User: The target is a DUF5076 domain-containing protein from Caulobacter.

Target sequence: MRGRVHARSGMPEEVVMDALTVPAAALRDTSAVELARVWIAERGLHCSLKFGLYAEESVVMETTAWGIILADLAGHVADALSAEGMGPRSTLYEAIVGSFNVEATSPTAQRTGGAPAASG

Starting minibinder: MSKEEEEKAEKLRKLIKELEKALESGKYDEETQEILEAMLFVASIMLFLLRHGGSIAEYMGKQFERELKKKFSDVNLEEIKKFVEKILQ

Predicted complex (target, then binder):
């Protein structure tokens, strides 16, 4: 019976059973919607997404909605990091957005004139 | 949804498809293209609000309106909203 071993500070074997708690606001609001679950598992990032809310109506609304949601999520991350004393919220937010843009639009290693990728 | 709301939703779906087709045609100048894009955005928000309620409608609806105003700041959005509303009648 694997699912009954509990480890408070470690990585419990039943981590799926011990997922992050639902925010209190979502528990209070019967109209709340869970939009995403994001896990690092099997050496990769894995997501369950509630998408397609606007697929029948407009793809533009779907991409706009996810853009808004992602920006608000970045804001929540910046808030959490700031609360941990890692810097002013606005600085942390801009750093998160900057890293997102680099990852989303990173140039290939084959661009001329730059340092070789071996510098790593 | 009520029967009246379902009829409006179907009209909005048809309008949205017509606008998407027009925008893909490449036939219009920049000013007309922007007006068509604003109409598409407005119609899409209206359809979203017909199909959703509660927190998702209130949160996303406010955010969509903010994006509409930011993206189409040079467009008379009240006139566009009135035009789309007239199509729904």
């Amino acid at each position: 019976m694997r699912g009954r071993v509990h480890a408070r500070s470690g990585m419990p074997e039943e981590v799926v059973m011990d997922a992050l708690t639902v925010p209190a606001a979502a528990l209070r609001d019967t109209s709340a919607v869970e939009l995403a679950r994001v896990w690092i598992a099997e050496r990769g990032l894995h997501c369950s997404l509630k998408f397609g809310l606007y697929a029948e109506e407009s793809v533009v609304m779907e991409t706009t909605a996810w853009g808004i949601i992602l920006a608000d999520l970045a804001g929540h991350v910046a808030d959490a990091l700031s609360a941990e004393g890692m810097g002013p919220r606005s600085t942390l937010y801009e750093a998160i957005v900057g890293s997102f843009n680099v990852e989303a639009t990173s140039p290939t290693a084959q661009r001329t004139g730059g340092a070789p990728a071996a510098s790593g | 949804m009520s029967k009246e709301e379902e009829e409006k939703a179907e009209k909005l779906r048809k309008l949205i498809k017509e606008l998407e087709k027009a925008l893909e045609s490449g036939k219009y100048d920049e000013e007309t293209q922007e007006i068509l894009e604003a109409m598409l955005f407005v119609a899409s928000i209206m359809l979203f609000l017909l199909r959703h309620g509660g927190s998702i409608a209130e949160y996303m609806g406010k955010q969509f309106e903010r994006e509409l105003k930011k993206k189409f700041s040079d467009v008379n959005l009240e006139e566009i909203k009135k035009f789309v509303e007239k199509i729904l009648q």

All structures and effects discussed here come from computation, not from experiment.

The first round edits binder Phe64 to Glu. This ring in the third helix rests against the target's Tyr54, Met61, Thr64, Ala65 and Ile68. What happens?

Expert: The predicted effect is negative, and the binder can no longer be placed reliably. A carboxylate is probably costly to bury in this largely nonpolar patch. The starting design remains the parent sequence.

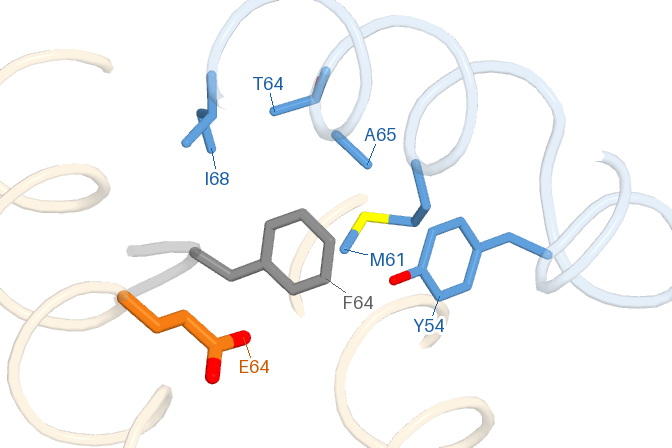
Phe64 to Glu, overlaid on the parent's pose by target Tyr54, Met61, Thr64, Ala65 and Ile68, with the old side chain gray, the new one orange and target residues blue. Each close-up shows one of several predicted models, with close polar atoms joined by dashes; the discussion ignores those that don't recur across predictions.

User: What about Gln63 to Lys? The glutamine lies against target Ile68.

Expert: This edit is computed to be favorable and enters the parent sequence. Lysine keeps the Ile68 contact and adds a salt bridge to target Asp72. It likely suits the spot because its carbon chain can cover a nonpolar neighbor while its tip reaches an acid.

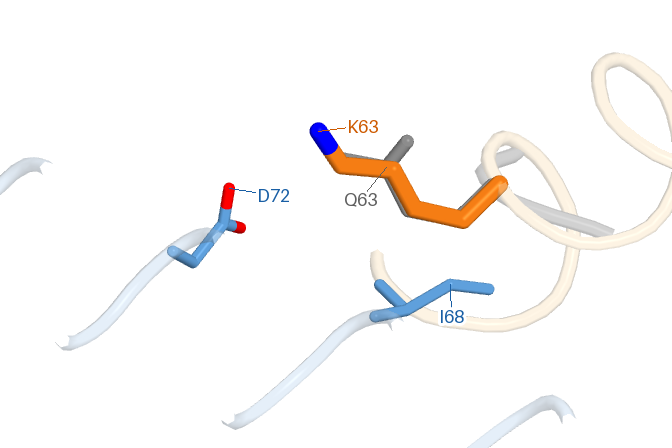
Gln63 to Lys, with target Ile68 and Asp72.

User: The next round pairs Glu67 to Ile with Val84 to Ile. Glu67 touches target Thr64 and Ile68, while Val84 has no lasting contact with the target.

Expert: The pair is predicted to be harmless, without a gain, and is not kept. Ile67 touches the same residues, and Ile84 makes no stable contact. Elsewhere, binder Arg51 gains a hydrogen bond to the backbone of target Leu53 and binder Tyr59 leans on target Asp72, but contacts with target Val60 and Tyr54 are lost. These shifts may cancel out.

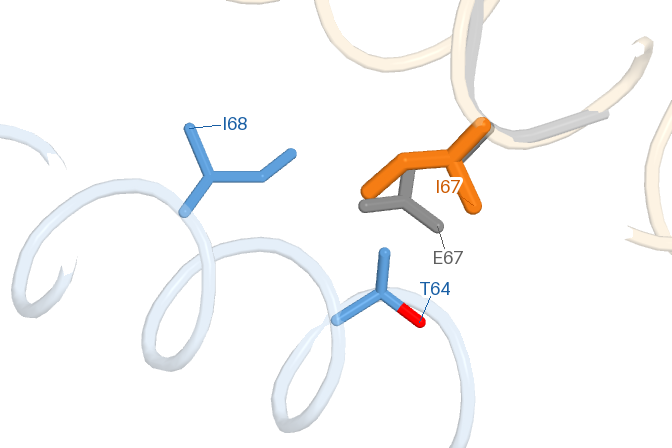
Glu67 to Ile, with target Thr64 and Ile68.

User: And Met60 to Phe? This third-helix methionine meets target Tyr54, Ala65 and Ile68.

Expert: The predicted effect is neutral, so Met60 stays. The ring touches target Ala65 and Ile69 but misses Tyr54 and Ile68, while binder Tyr59 settles against target Ile68 and Asp72. It looks like an even trade of contacts.

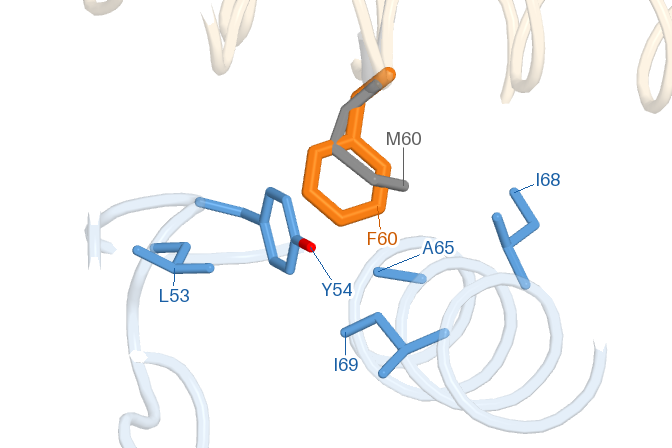
Met60 to Phe, with target Leu53, Tyr54, Ala65, Ile68 and Ile69.

User: How does Phe64 to Met fare, in that patch of target Tyr54, Met61, Thr64, Ala65 and Ile68?

Expert: It is computed to make little difference, and Phe64 is retained. Methionine reaches only target Met61 and Ala65. Binder Met60 picks up target Ile69, and binder Phe41 loses target Val60. Being nonpolar probably lets methionine serve here despite covering less.

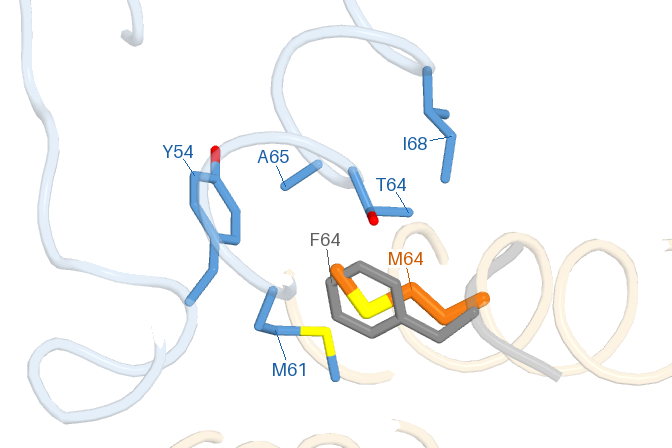
Phe64 to Met, with target Tyr54, Met61, Thr64, Ala65 and Ile68.

User: Now Ser55 to Ile. Near the start of the third helix, this serine hydrogen-bonds to target Asp29 and has a backbone hydrogen bond with target Ser31.

Expert: That is predicted to be very harmful and is discarded. No dependable bound arrangement emerges. Isoleucine has no hydroxyl to offer Asp29, and its branched bulk may crowd the target's loop.

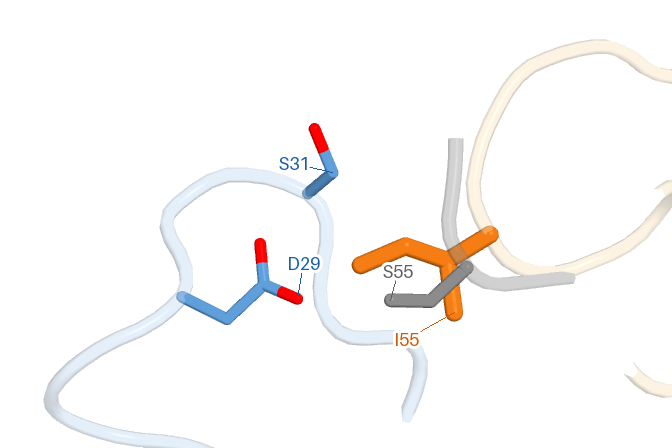
Ser55 to Ile, with target Asp29 and Ser31.

User: What about Ser55 to Asp, facing the same target Asp29 and Ser31?

Expert: The predicted effect is strongly negative, again with no reliable placement, so Ser55 stays. Aspartate is polar, but it normally cannot donate a hydrogen bond and would repel Asp29. Both replacements suggest a need for a small hydrogen-bond donor.

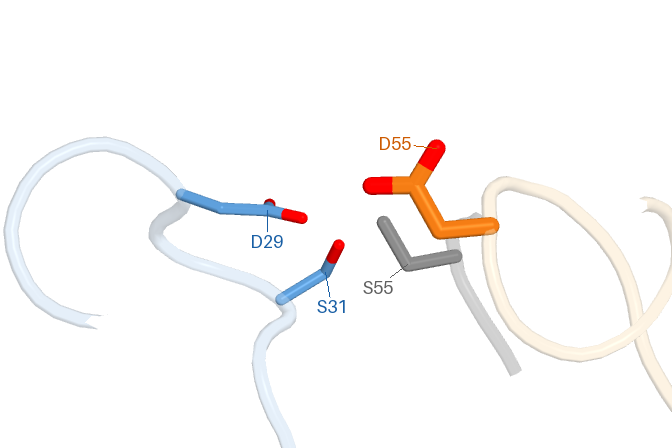
Ser55 to Asp, with target Asp29 and Ser31.

User: Next is Leu47 to Ile in the second helix. In the current parent sequence, this leucine has no consistent target contact.

Expert: The edit is predicted to be harmless but no improvement, and it is left out. Isoleucine only grazes target Glu57, and binder Phe41 loses target Val60. A similar side chain at the margin of the interface probably changes little.

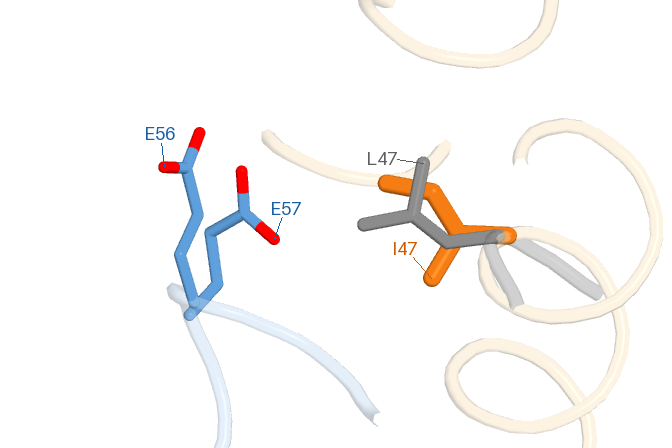
Leu47 to Ile, with target Glu56 and Glu57.

User: What does Phe64 to Arg do where the ring contacts target Tyr54, Met61, Thr64, Ala65 and Ile68?

Expert: It is computed to be highly unfavorable and is dropped. The binder's position becomes uncertain. With glutamate also disfavored and methionine tolerated, the likely problem is burying a charge of either sign.

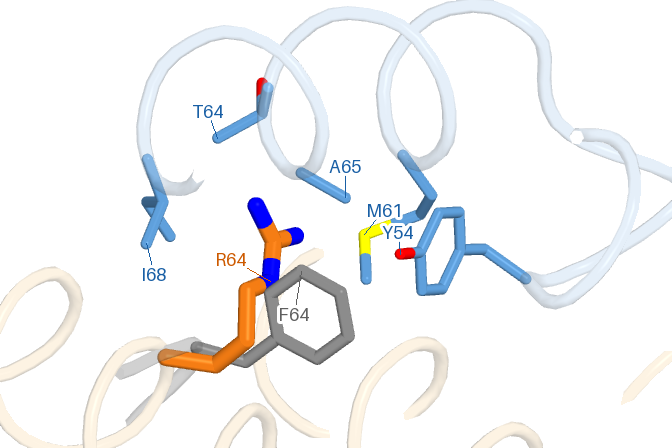
Phe64 to Arg, with target Tyr54, Met61, Thr64, Ala65 and Ile68.

User: How about Ile56 to Gln? This third-helix isoleucine sits against target Leu53.

Expert: Here the predicted effect is positive, and Gln56 joins the parent sequence. Glutamine hydrogen-bonds to target Tyr54, and binder Phe48 gains contact with target Glu57. Binder His52 loses its hold on target Leu53, and the backbone bond between binder Ser55 and target Ser31 disappears. The new bond to Tyr54 may outweigh those losses.

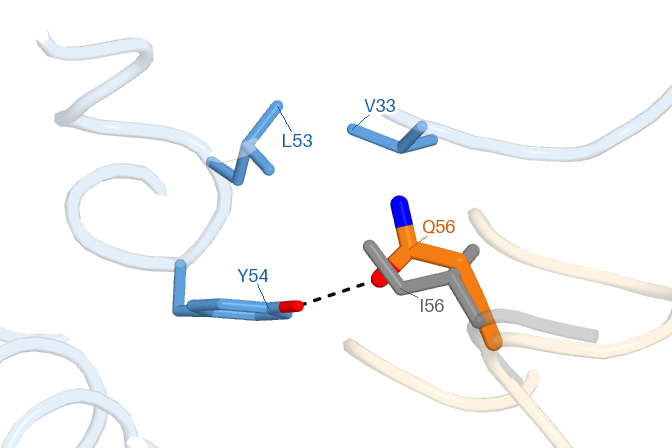
Ile56 to Gln, with target Val33, Leu53 and Tyr54.

User: This round combines Tyr59 to Arg with Met60 to Pro. Tyr59 hydrogen-bonds to target Asp72, and Met60 now touches target Tyr54, Ala65, Ile68 and Ile69.

Expert: Together they are predicted to be severely harmful, and neither is kept. The complex has no trustworthy arrangement. Proline could disrupt the third helix and strip away nonpolar contact, but the pair does not reveal how much each edit contributes.

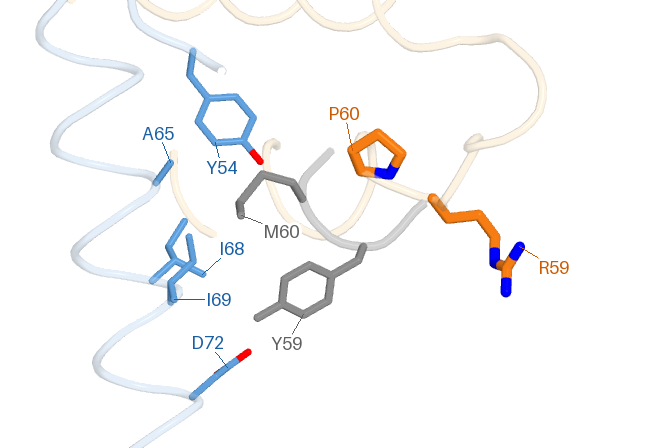
Tyr59 to Arg and Met60 to Pro, overlaid on the parent's pose, with target Tyr54, Ala65, Ile68, Ile69 and Asp72.

User: What about Glu34 to Lys together with Arg51 to His, both in the second helix? Glu34 has no stable target contact. Arg51 lies along target Glu56 and forms salt bridges with it and Glu57.

Expert: The combination is computed to be favorable, and both edits carry forward. His51 rests on target Glu57 and hydrogen-bonds to it, while Lys34 makes no lasting contact. A compact ring may fit this loop better than flexible arginine. Lys34 could also help by making the binder less negative near an acidic target, so neither edit can be credited alone.

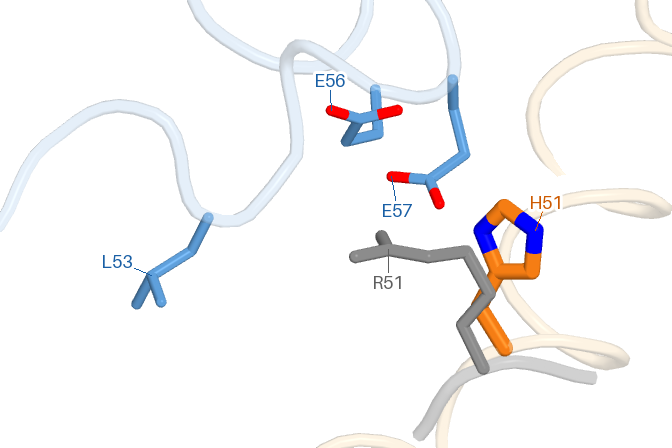
Arg51 to His, with target Leu53, Glu56 and Glu57.

User: Met60 to Phe comes up again, on the updated parent sequence. The methionine contacts target Tyr54, Ala65, Ile68 and Ile69.

Expert: This time it is predicted to be helpful, and Phe60 is adopted. The ring keeps all of those contacts. Binder Phe41 gains target Val60, binder His52 gains target Tyr54, and binder Gln56 gains target Val33, although binder Phe48 loses target Glu57 and binder Phe64 loses target Tyr54. The parent has acquired Lys34, His51 and Gln56 since the earlier attempt, and this setting may let the ring fill the site more fully.

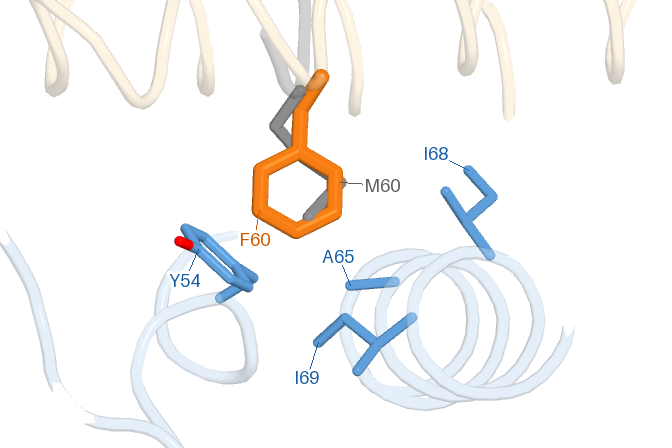
Met60 to Phe, with target Tyr54, Ala65, Ile68 and Ile69.

User: Next are Glu10 to Lys in the first helix and Glu79 to Lys in the fourth. Neither glutamate regularly touches the target.

Expert: The predicted effect is neutral, and the parent sequence is unchanged. The lysines make no persistent contact either, so added positive charge does not seem to be a general benefit.

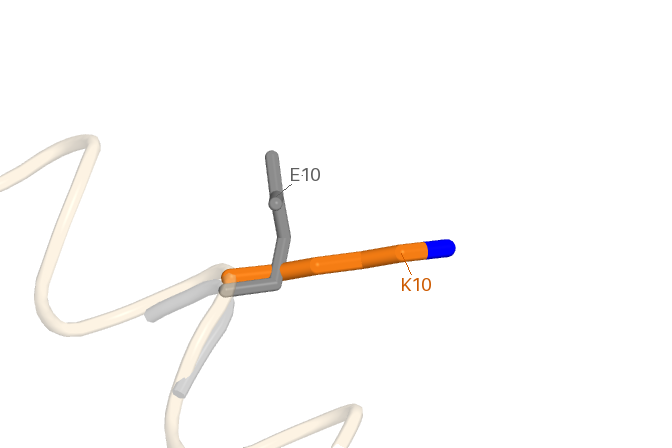
Glu10 to Lys, with no target residue near enough to show.

User: And Leu40 to Asp? This second-helix leucine rests on target Val60.

Expert: That edit is computed to be strongly unfavorable, so Leu40 stays. Aspartate only brushes Val60. It probably removes nonpolar cover and puts a charge where nothing compensates for it.

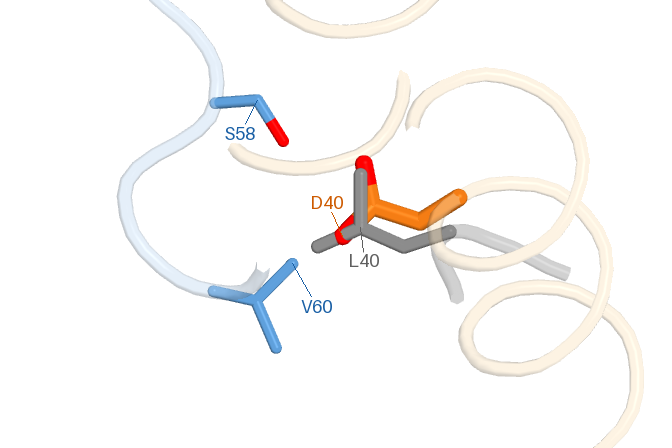
Leu40 to Asp, with target Ser58 and Val60.

User: What about Lys81 to Tyr, at a fourth-helix position with no sustained target contact?

Expert: It is predicted to be harmless, with no advantage, and is not adopted. Tyrosine does not engage the target either, which likely explains the indifference.

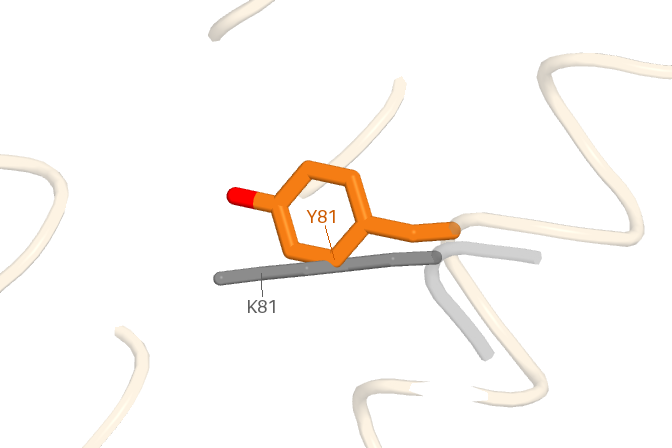
Lys81 to Tyr, with no target residue near enough to show.

User: Now His51 to Thr along with Ile80 to Val. His51 lies against target Glu57 and hydrogen-bonds to it. Ile80 has no stable target contact.

Expert: The predicted effect is negative, and both are set aside. Threonine keeps the hydrogen bond but loses the close fit against Glu57, and Val80 stays out of the interface. The missing ring may matter, though the smaller valine could also loosen the binder's own fold.

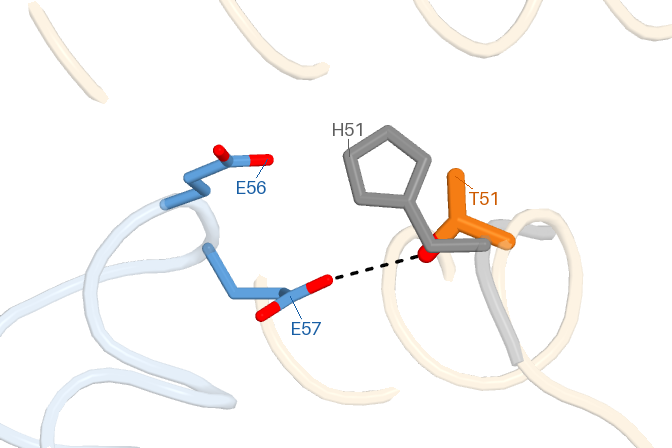
His51 to Thr, with target Glu56 and Glu57.

User: How does Asp74 to Gly fare? It sits in a binder loop without lasting target contact.

Expert: It is computed to have essentially no effect, so Asp74 remains. Glycine forms no stable contact either, and the loop presumably tolerates the extra flexibility.

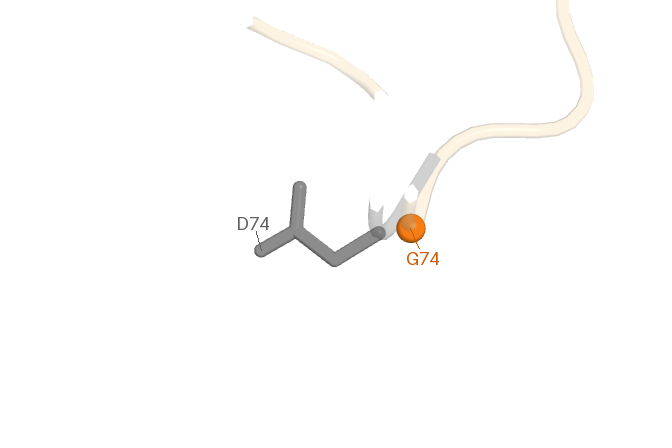
Asp74 to Gly, with no target residue near enough to show.

User: What does Phe64 to Met do in the present parent sequence, where the ring touches target Met61, Thr64, Ala65 and Ile68?

Expert: It is now predicted to be harmful, and Phe64 is kept. Methionine holds target Met61 and Ala65 but loses Thr64 and Ile68. It lost those in the earlier, neutral round too, so its own contacts do not explain the difference. One possibility is that the neighboring Met60 could compensate then in a way Phe60 cannot.

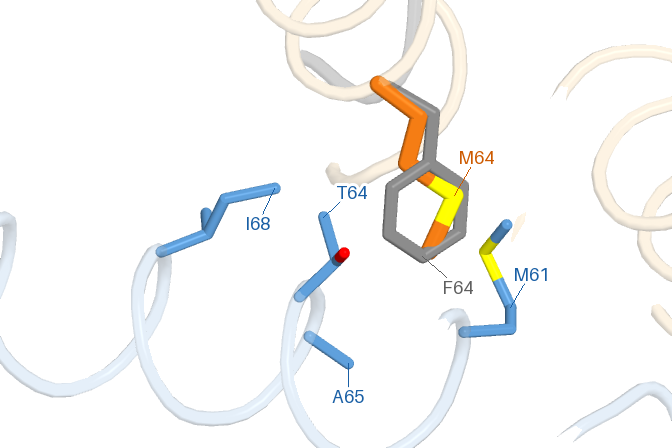
Phe64 to Met, with target Met61, Thr64, Ala65 and Ile68.

User: Which design comes out best overall?

Expert: The best carries Glu34 to Lys, Arg51 to His, Ile56 to Gln, Met60 to Phe and Gln63 to Lys. It is predicted to be far better than the start, with a confidently modelled interface.

Final sequence: MSKEEEEKAEKLRKLIKELEKALESGKYDEETQKILEAMLFVASIMLFLLHHGGSQAEYFGKKFERELKKKFSDVNLEEIKKFVEKILQ

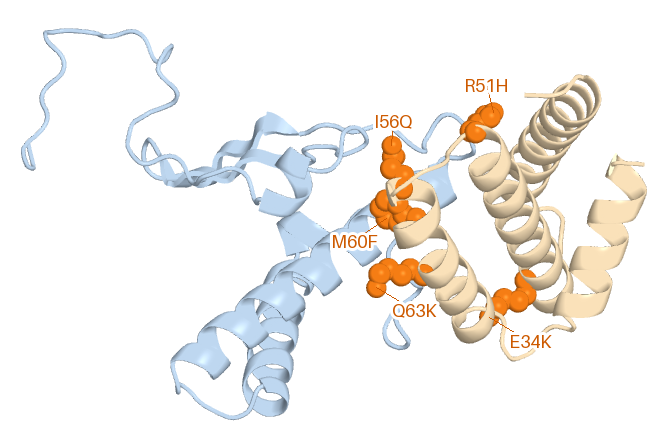
The whole final complex, with the target pale blue, the binder pale orange and side chains that differ from the start as orange spheres.

User: What does this target want from a binder?

Expert: The predictions favor a nonpolar center presented by the binder's second and third helices. Phe60 and Phe64 cover the target's helical face from Met61 to Ile69, with Phe60 also reaching target Tyr54. Both rings outdo methionine only in the later parent sequences, so their value depends on the surroundings. Binder Leu40 and Phe41 cover target Val60, and binder Phe48 meets target Tyr54.

Around that center, they favor well-placed polar groups: a small donor, Ser55, for target Asp29; Gln56 for target Tyr54; and Lys63, alongside Tyr59, for target Asp72. Binder His51 both bonds to and rests on target Glu57, though its benefit was never separated from that of Lys34.

They argue against either charge at binder position 64, an acid at 40, and a bulky nonpolar or acidic side chain at 55. Proline at 60 is suspect, although it appeared only with Arg59. Edits made solely away from the interface bring no predicted gain.